# Nanobody replacements against a Reichenbachiella plasmid stabilization protein

Target, the plasmid stabilization protein from Reichenbachiella: MAYAVEITKAAEEDIRDAYLFYTEQNNGLGHAFEVRLQQAIDSIHTFPFKSQTRFEQTRIIYLKKFPYGVHFRIDKSNSTILIVAVFHTSRDSDLWTTR

Starting nanobody (VHH), numbered sequentially along the chain: QVQLVESGGGSVQAGGSLRLSCAASGNISGIYTMGWFRQGPGKEREGVASINLIDGDTYYTDSVKGRFTISQDNAKNTIYLQMNSLKPEDTAMYFCAGFTFPLFRDGRLNYGAYWGRGTQVTVSS

Folding the sequences together gives this model.
């Protein structure tokens, strides 16, 4: 059974904020961000164990072309991947533990 | 609303080759990535290869790198998996998948995947 991908409300807000940031610069940049974000999430769905844990149970995959990381956890017992944050790579790592 | 149909499976001897195809139809405009998964006897389904339909970037699980090649034909809405130097451990049901991620639809973000019914690949030693 393939893993289901779920996105926390906090991660949805992270995605919305990043998308709006780029779209306010121009619509083409917002679309490019969306494509790279989807590519990163697809890679997590296809190869969830390829990344190693960075802290506790959390793993990170970075977007191509954009300075963002997708933070996620794998729940093997429920066959679920939980995306918990989408943070700009310059953000303070102390914020990672709030998710 | 999306239909994925795999073909090209079969039985081969170790060292042989097979080419899988997956044709996509329906409302495919929101699918930016397609890929192949496999499930062997007594194993969990695992990702094998994926291709980003926009930029052509490809990704592979380590055990198939250098042996398998994923490709696309956008005119036919079809992806392929060329499998060379097949080994008995490649024996599995192979599934095509297409991924959708509609941002901001209905105020929620929902990640989805469409699956084909699978095609069997059997590699005898």
């Amino acid at each position: 059974m393939a893993y289901a991908v779920e996105i926390t409300k906090a991660a949805e807000e992270d995605i919305r904020d990043a998308y709006l940031f780029y779209t306010e610069q121009n619509n083409g940049l917002g679309h490019a961000f969306e494509v790279r974000l989807q590519q990163a999430i697809d890679s997590i769905h296809t190869f969830p164990f390829k990344s190693q844990t960075r802290f506790e149970q959390t793993r990170i995959i970075y977007l191509k072309k954009f300075p963002y990381g997708v933070h996620f956890r794998i729940d093997k017992s429920n066959s679920t991947i939980l995306i918990v944050a989408v943070f700009h790579t310059s953000r303070d790592s102390d914020l990672w533990t709030t998710r | 609303q999306v239909q994925l149909v795999e073909s090209g499976g079969g039985s081969v001897q170790a060292g042989g080759s097979l080419r899988l195809s997956c044709a996509a139809s329906g409302n495919i405009s929101g699918i930016y990535t397609m890929g192949w998964f496999r499930q062997g006897p007594g194993k969990e389904r695992e990702g094998v290869a994926s291709i980003n339909l926009i930029d052509g970037d490809t990704y592979y699980t380590d055990s198939v790198k250098g042996r398998f090649t994923i490709s696309q034909d956008n005119a036919k809405n079809t992806i392929y998996l060329q499998m060379n130097s097949l080994k008995p451990e490649d024996t599995a049901m192979y599934f095509c998948a297409g991924f959708t991620f509609p941002l901001f639809r209905d105020g929620r973000l929902n990640y989805g995947a469409y699956w084909g019914r699978g095609t069997q690949v059997t590699v005898s030693s």

All structures and binding effects below came from computation, and none was measured.

## Gly112→Lys

Basically, Gly112→Lys pushed predicted binding upward, and this mutant became the current lead. Neither residue at this CDR3 position held a steady contact with the target. The gains appeared elsewhere: the binder's Ile54 met target Val35, Phe101 reached target Ile15, and Arg108 hydrogen-bonded to the backbone of target Ile7. Replacing a flexible glycine may have helped settle the loop.

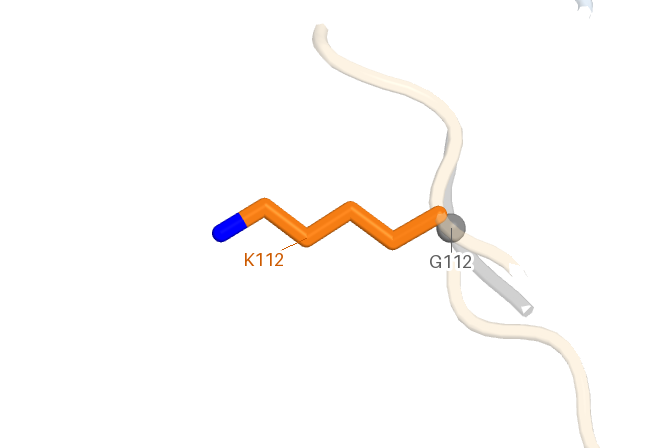
Gly112→Lys, with the old residue in gray and the new in orange; target residues are blue in these close-ups, but none is near enough to appear here. Dashes in these pictures mark polar contacts in a single prediction; the text goes by what most predictions agree on, which may be fewer bonds.

## Leu103→Phe and Ala113→Leu

It seemed that Leu103→Phe with Ala113→Leu, when placed in the current lead, was very unfavorable to predicted binding. In CDR3, Leu103 had rested against target Glu34, while Ala113 only grazed target His45. The mutant could not be placed reliably on the target. Both replacements added bulk, so crowding was plausible, but either could have been responsible.

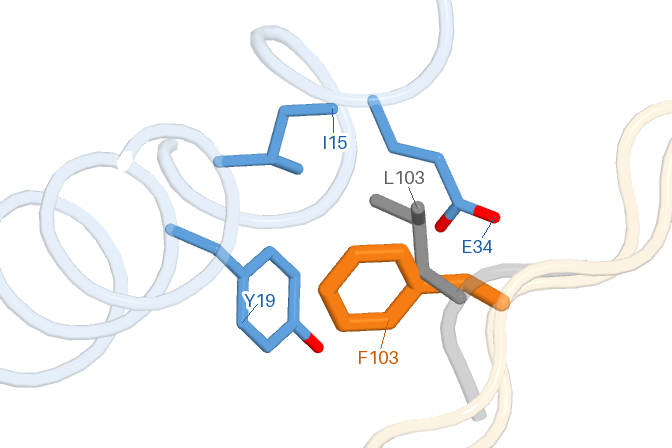
Leu103→Phe, shown with target Ile15, Tyr19 and Glu34.

## Thr100→Ile

Thr100→Ile had essentially no effect on predicted binding and was not kept. Threonine and isoleucine alike merely brushed target Gln38 from CDR3, leaving little for a greasier side chain to bury. Nearby changes may have cancelled out: the binder's Asn52 gained a hydrogen bond to target Gln39 and Arg45 reached target Ala2, while the recent contacts of Ile54 and Phe101 disappeared.

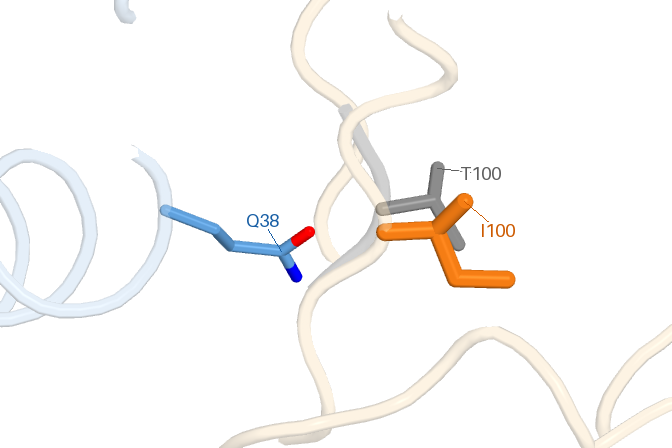
Thr100→Ile beside target Gln38.

## Tyr59→Trp and Phe99→Tyr

Together, Tyr59→Trp and Phe99→Tyr pushed predicted binding sharply downward, leaving no dependable model of the complex. Tyr59 in CDR2 had lain against target Phe47 and Lys64 and hydrogen-bonded to the lysine. Phe99 in CDR3 had covered target Asp42 and His45, with its backbone bonded to target Gln38. Tryptophan removed a bonding hydroxyl at one site and tyrosine added a hydroxyl at the other, and their effects could not be separated.

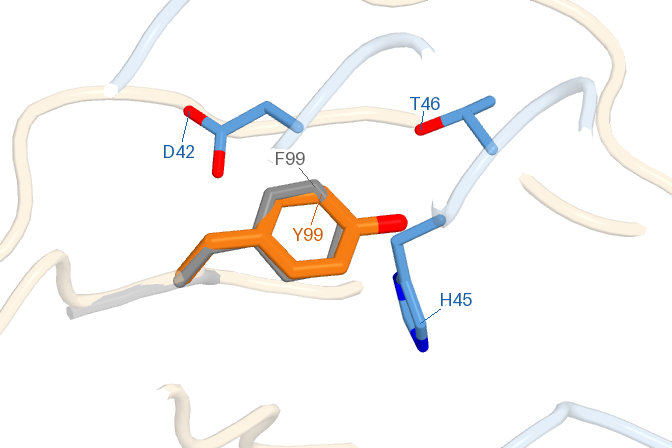
Phe99→Tyr overlaid on the lead's pose, with target Asp42, His45 and Thr46.

## Tyr32→Glu and Asp57→Gly

In the current lead, Tyr32→Glu with Asp57→Gly appeared highly unfavorable to modelled binding. Tyr32 in CDR1 had leaned on target Glu34 and Gln38 and hydrogen-bonded to Glu34. Asp57 in CDR2 had formed salt bridges with target Arg36 and Lys64. No trustworthy pose emerged. Putting an acid beside Glu34 could have hurt, as could deleting the acid that served the target's basic patch.

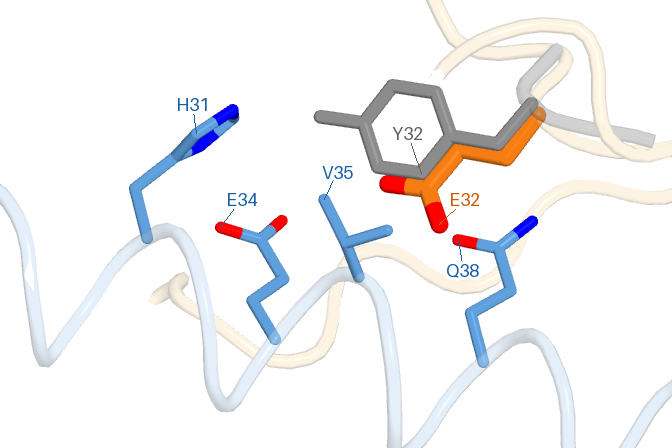
Tyr32→Glu overlaid on the lead's pose, with target His31, Glu34, Val35 and Gln38.

## Thr33→Gln

Thr33→Gln greatly weakened predicted binding. This CDR1 threonine had sat against target Asp42 and hydrogen-bonded to it, whereas the mutant had no clear binding position. Glutamine can also donate hydrogen bonds, but its longer side chain probably overshot a partner so close by.

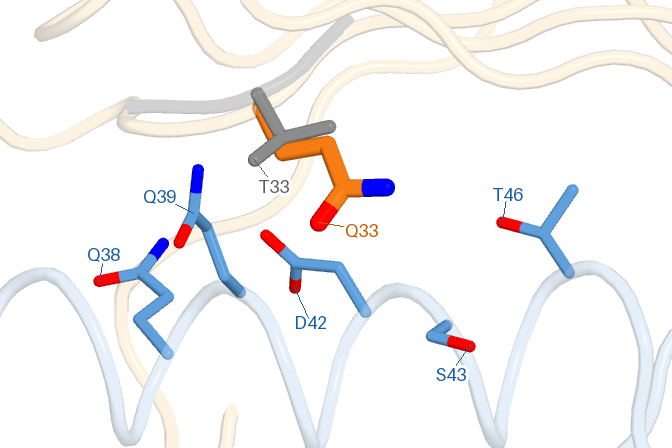
Thr33→Gln overlaid on the lead's pose, with target Gln38, Gln39, Asp42, Ser43 and Thr46.

## Gly107→Ile and Tyr111→Leu

Basically, Gly107→Ile plus Tyr111→Leu sent computed binding steeply downward, and the pose became uncertain. Both sites were in CDR3. Gly107 had made a backbone hydrogen bond to target Arg16. Tyr111 had fitted against target Val5, Ile41, Asp42 and His45, also hydrogen-bonding to Asp42. Isoleucine may have strained the loop, and leucine offered neither ring nor hydroxyl, but the pair did not reveal which mattered more.

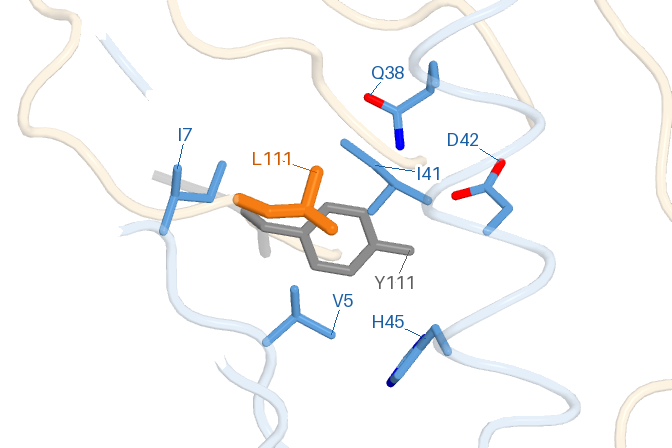
Tyr111→Leu among target Val5, Ile7, Gln38, Ile41, Asp42 and His45.

## Leu103→Lys

It seemed that Leu103→Lys was strongly unfavorable to predicted binding. The leucine's contact with target Glu34 might suggest room for a salt bridge, yet the lysine mutant found no convincing pose. Target Ile15 and Tyr19 were also nearby, so the site probably suited a compact nonpolar group. That would fit the earlier phenylalanine result too, although that mutant carried a second replacement.

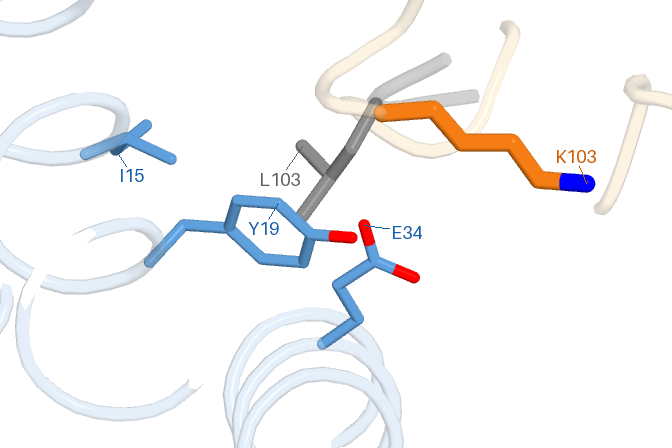
Leu103→Lys, shown with target Ile15, Tyr19 and Glu34.

## Phe101→Tyr

Phe101→Tyr severely weakened modelled binding. This CDR3 ring had nestled among target Ile7, Ile15, Leu37, Gln38 and Ile41, a mostly hydrophobic pocket between a strand and the helices. With just a hydroxyl added, the complex could no longer be modelled with confidence. The pocket likely lacked either the room or a hydrogen-bond partner for that group.

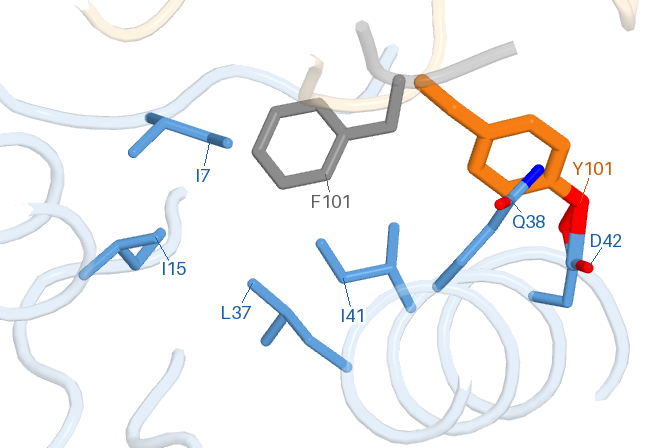
Phe101→Tyr among target Ile7, Ile15, Leu37, Gln38, Ile41 and Asp42.

## Tyr111→Lys

Tyr111→Lys drove predicted binding far downward, with no reliable pose remaining. In principle, lysine could have paired with target Asp42 in place of the tyrosine's hydrogen bond. However, a thin, charged chain was probably a poor substitute for the ring against target Val5, Ile41 and His45.

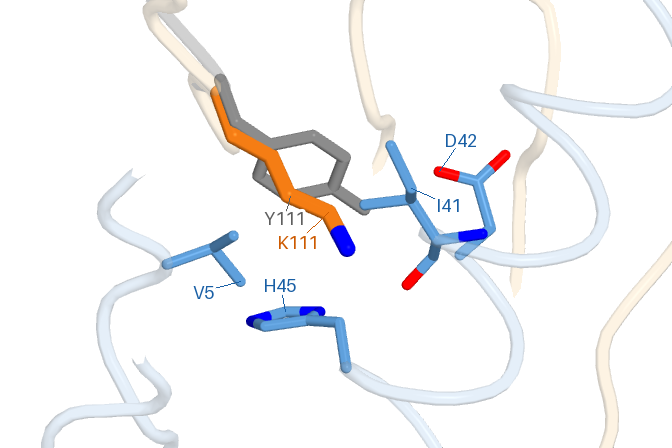
Tyr111→Lys overlaid on the lead's pose, with target Val5, Ile41, Asp42 and His45.

## Thr100→Arg

Placed in the current lead, Thr100→Arg appeared favorable to predicted binding, and it was carried forward alongside Lys112. Like threonine, arginine only skimmed target Gln38. Elsewhere, the binder's Gly30 gained a backbone hydrogen bond to Gln38, Tyr32 met target Val35 and Asn52 hydrogen-bonded to target Gln39, while Ile54 left Val35. The benefit may have come from a better seating of CDR1, since the Asn52 bond had also appeared in the neutral isoleucine mutant.

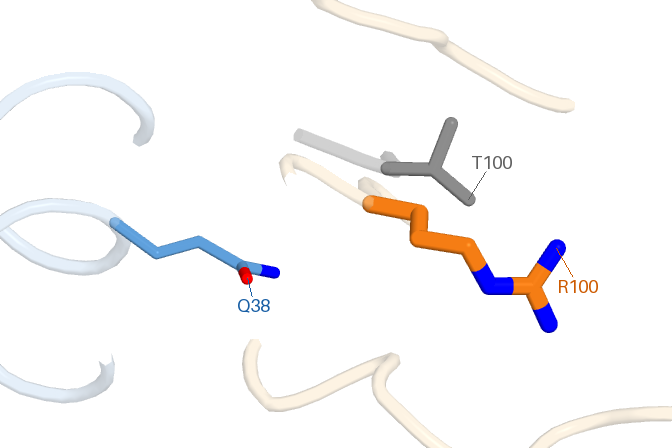
Thr100→Arg beside target Gln38.

## Tyr111→Glu

Tyr111→Glu weakened predicted binding drastically, and the mutant's placement was unreliable. Glutamate gave up the ring's fit against target Val5, Ile41 and His45 and would have brought a negative charge toward target Asp42. With both charges faring badly here, loss of the tyrosine itself looked like the common cause.

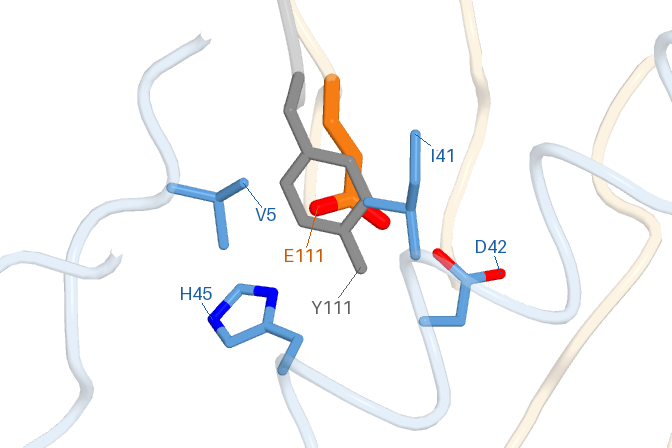
Tyr111→Glu among target Val5, Ile41, Asp42 and His45.

## Ser50→Tyr

Basically, Ser50→Tyr moved predicted binding nowhere, so the current lead stood. The CDR2 serine had hardly reached target Thr46 and Phe47, whereas tyrosine lay against both, as well as target Asp42 and Ser43. The binder's Phe104 also met target Ile15. However, the contacts that Gly30, Tyr32 and Asn52 had gained with Arg100 vanished, so filling this space apparently traded one set of interactions for another.

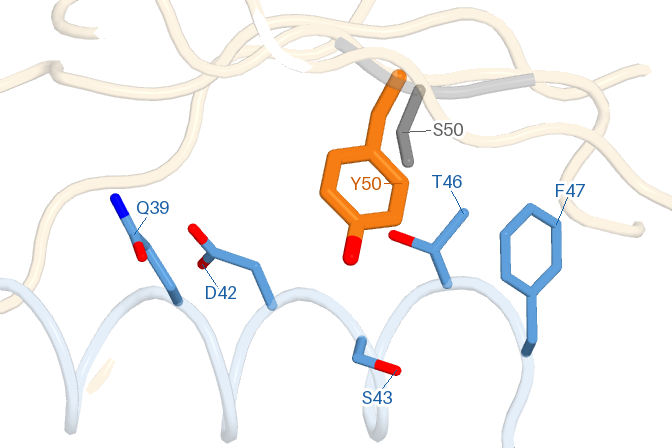
Ser50→Tyr with target Gln39, Asp42, Ser43, Thr46 and Phe47.

## Asn52→Glu and Phe101→Leu

It seemed that Asn52→Glu with Phe101→Leu favored predicted binding, and both entered the current lead. In CDR2, Glu52 stayed against target Gln39 but exchanged asparagine's hydrogen bond to it for a salt bridge with target Lys64. Leu101 kept phenylalanine's contacts with target Ile7 and Gln38, including the backbone bond to Gln38, but no longer reached target Ile15 or Ile41. The binder's Ile54 returned to target Val35, and Tyr111 eased away from target Asp42 while keeping its hydrogen bond.

The salt bridge was a tempting explanation, but neither replacement was tested alone. Leucine was at least compatible with the pocket, in keeping with a preference for nonpolar side chains.

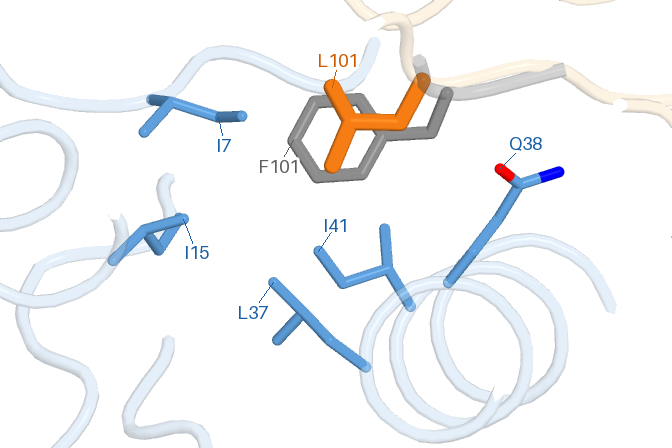
Phe101→Leu among target Ile7, Ile15, Leu37, Gln38 and Ile41.

## Phe99→Trp

Phe99→Trp had no appreciable effect on computed binding and was not retained. Tryptophan preserved the contacts with target Asp42 and His45 and the backbone bond to target Gln38. It added a hydrogen bond to His45, perhaps offset by the binder's Leu101 slipping off target Ile7. Since a larger ring fitted here, size alone at this position was unlikely to explain the earlier Tyr59→Trp and Phe99→Tyr result.

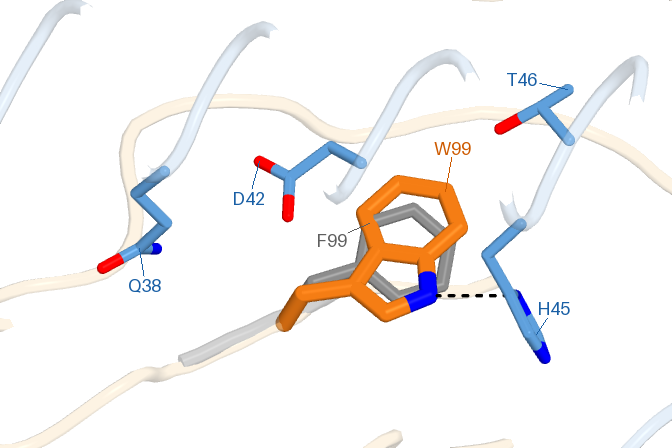
Phe99→Trp with target Gln38, Asp42, His45 and Thr46.

## Tyr32→Phe

Tyr32→Phe left predicted binding about where it was, and tyrosine stayed. Both rings rested on target Val35 and Gln38. The earlier hydrogen bond to target Glu34 was already absent from the current lead, which probably made the hydroxyl dispensable.

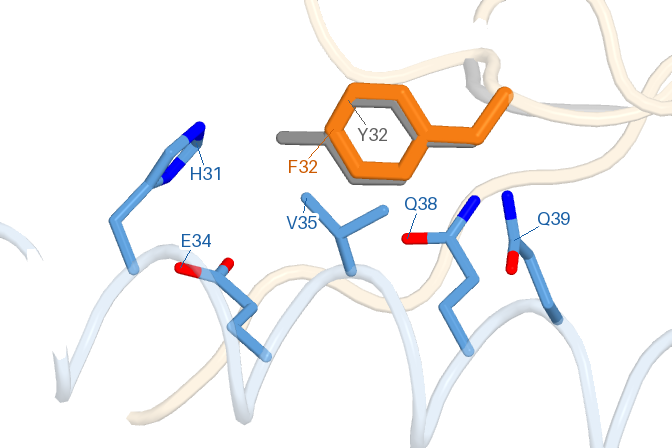
Tyr32→Phe with target His31, Glu34, Val35, Gln38 and Gln39.

## Ile54→Thr

In the current lead, Ile54→Thr seemed inconsequential for predicted binding, and it was not adopted. This CDR2 position swapped a hydrophobic contact with target Val35 for a hydrogen bond to target Gln39. The binder's Tyr32 also moved against Gln39 and bonded to it through the backbone. The polar gains apparently just balanced the lost packing.

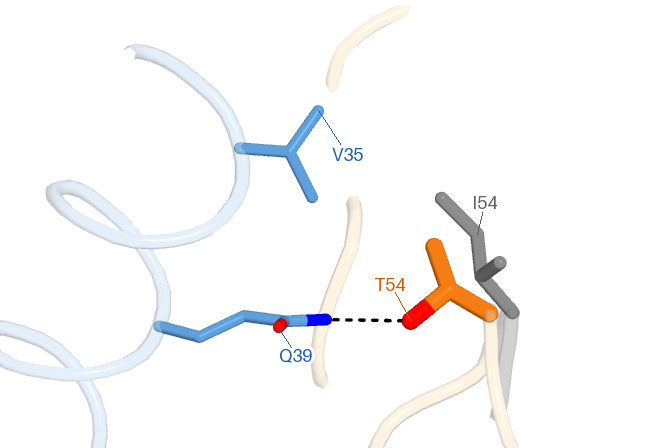
Ile54→Thr with target Val35 and Gln39.

## The final design and what the target wants

The best design overall carried Asn52→Glu, Thr100→Arg, Phe101→Leu and Gly112→Lys. Its predicted binding was far better than that of the starting nanobody, and its interface was modelled with confidence.

Final sequence: QVQLVESGGGSVQAGGSLRLSCAASGNISGIYTMGWFRQGPGKEREGVASIELIDGDTYYTDSVKGRFTISQDNAKNTIYLQMNSLKPEDTAMYFCAGFRLPLFRDGRLNYKAYWGRGTQVTVSS

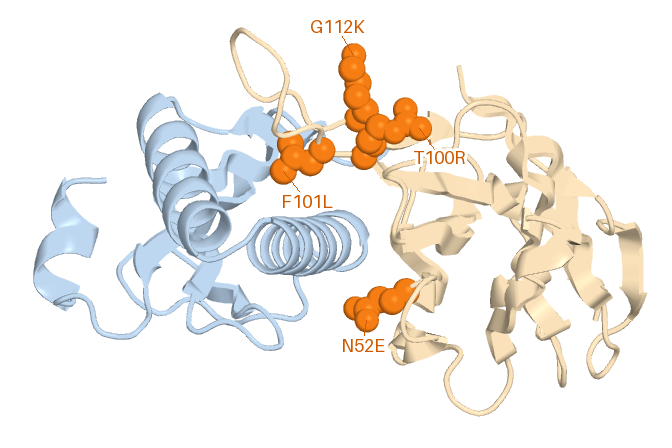
The whole final complex, with the target in pale blue, the binder in pale orange and the side chains that differ from the start as orange spheres.

The predictions favored an interface centered on the target helix running from Glu34 to Thr46, with CDR3 reaching across to target Val5, Ile7 and Ile15. There the binder did best with tyrosine at 111, a nonpolar side chain at 101 and leucine at 103. Short, hydrogen-bonding Thr33 suited target Asp42. Aromatic rings served at binder positions 32 (tyrosine or phenylalanine) and 99 (phenylalanine or tryptophan).

In CDR2, the favored design set the acids Glu52, Asp55 and Asp57 against target Arg36 and Lys64, with Tyr59 on target Phe47, though none of these was tested individually. Basic residues at binder positions 100 and 112 helped predicted binding, apparently indirectly, while positions 50 and 54 accepted different chemistry without gain.

The models argued against either charge at binder position 111, lysine at 103, tyrosine at 101 and glutamine at 33. A charged target residue nearby was not enough to justify an opposite charge where a hydrophobic side chain already fitted.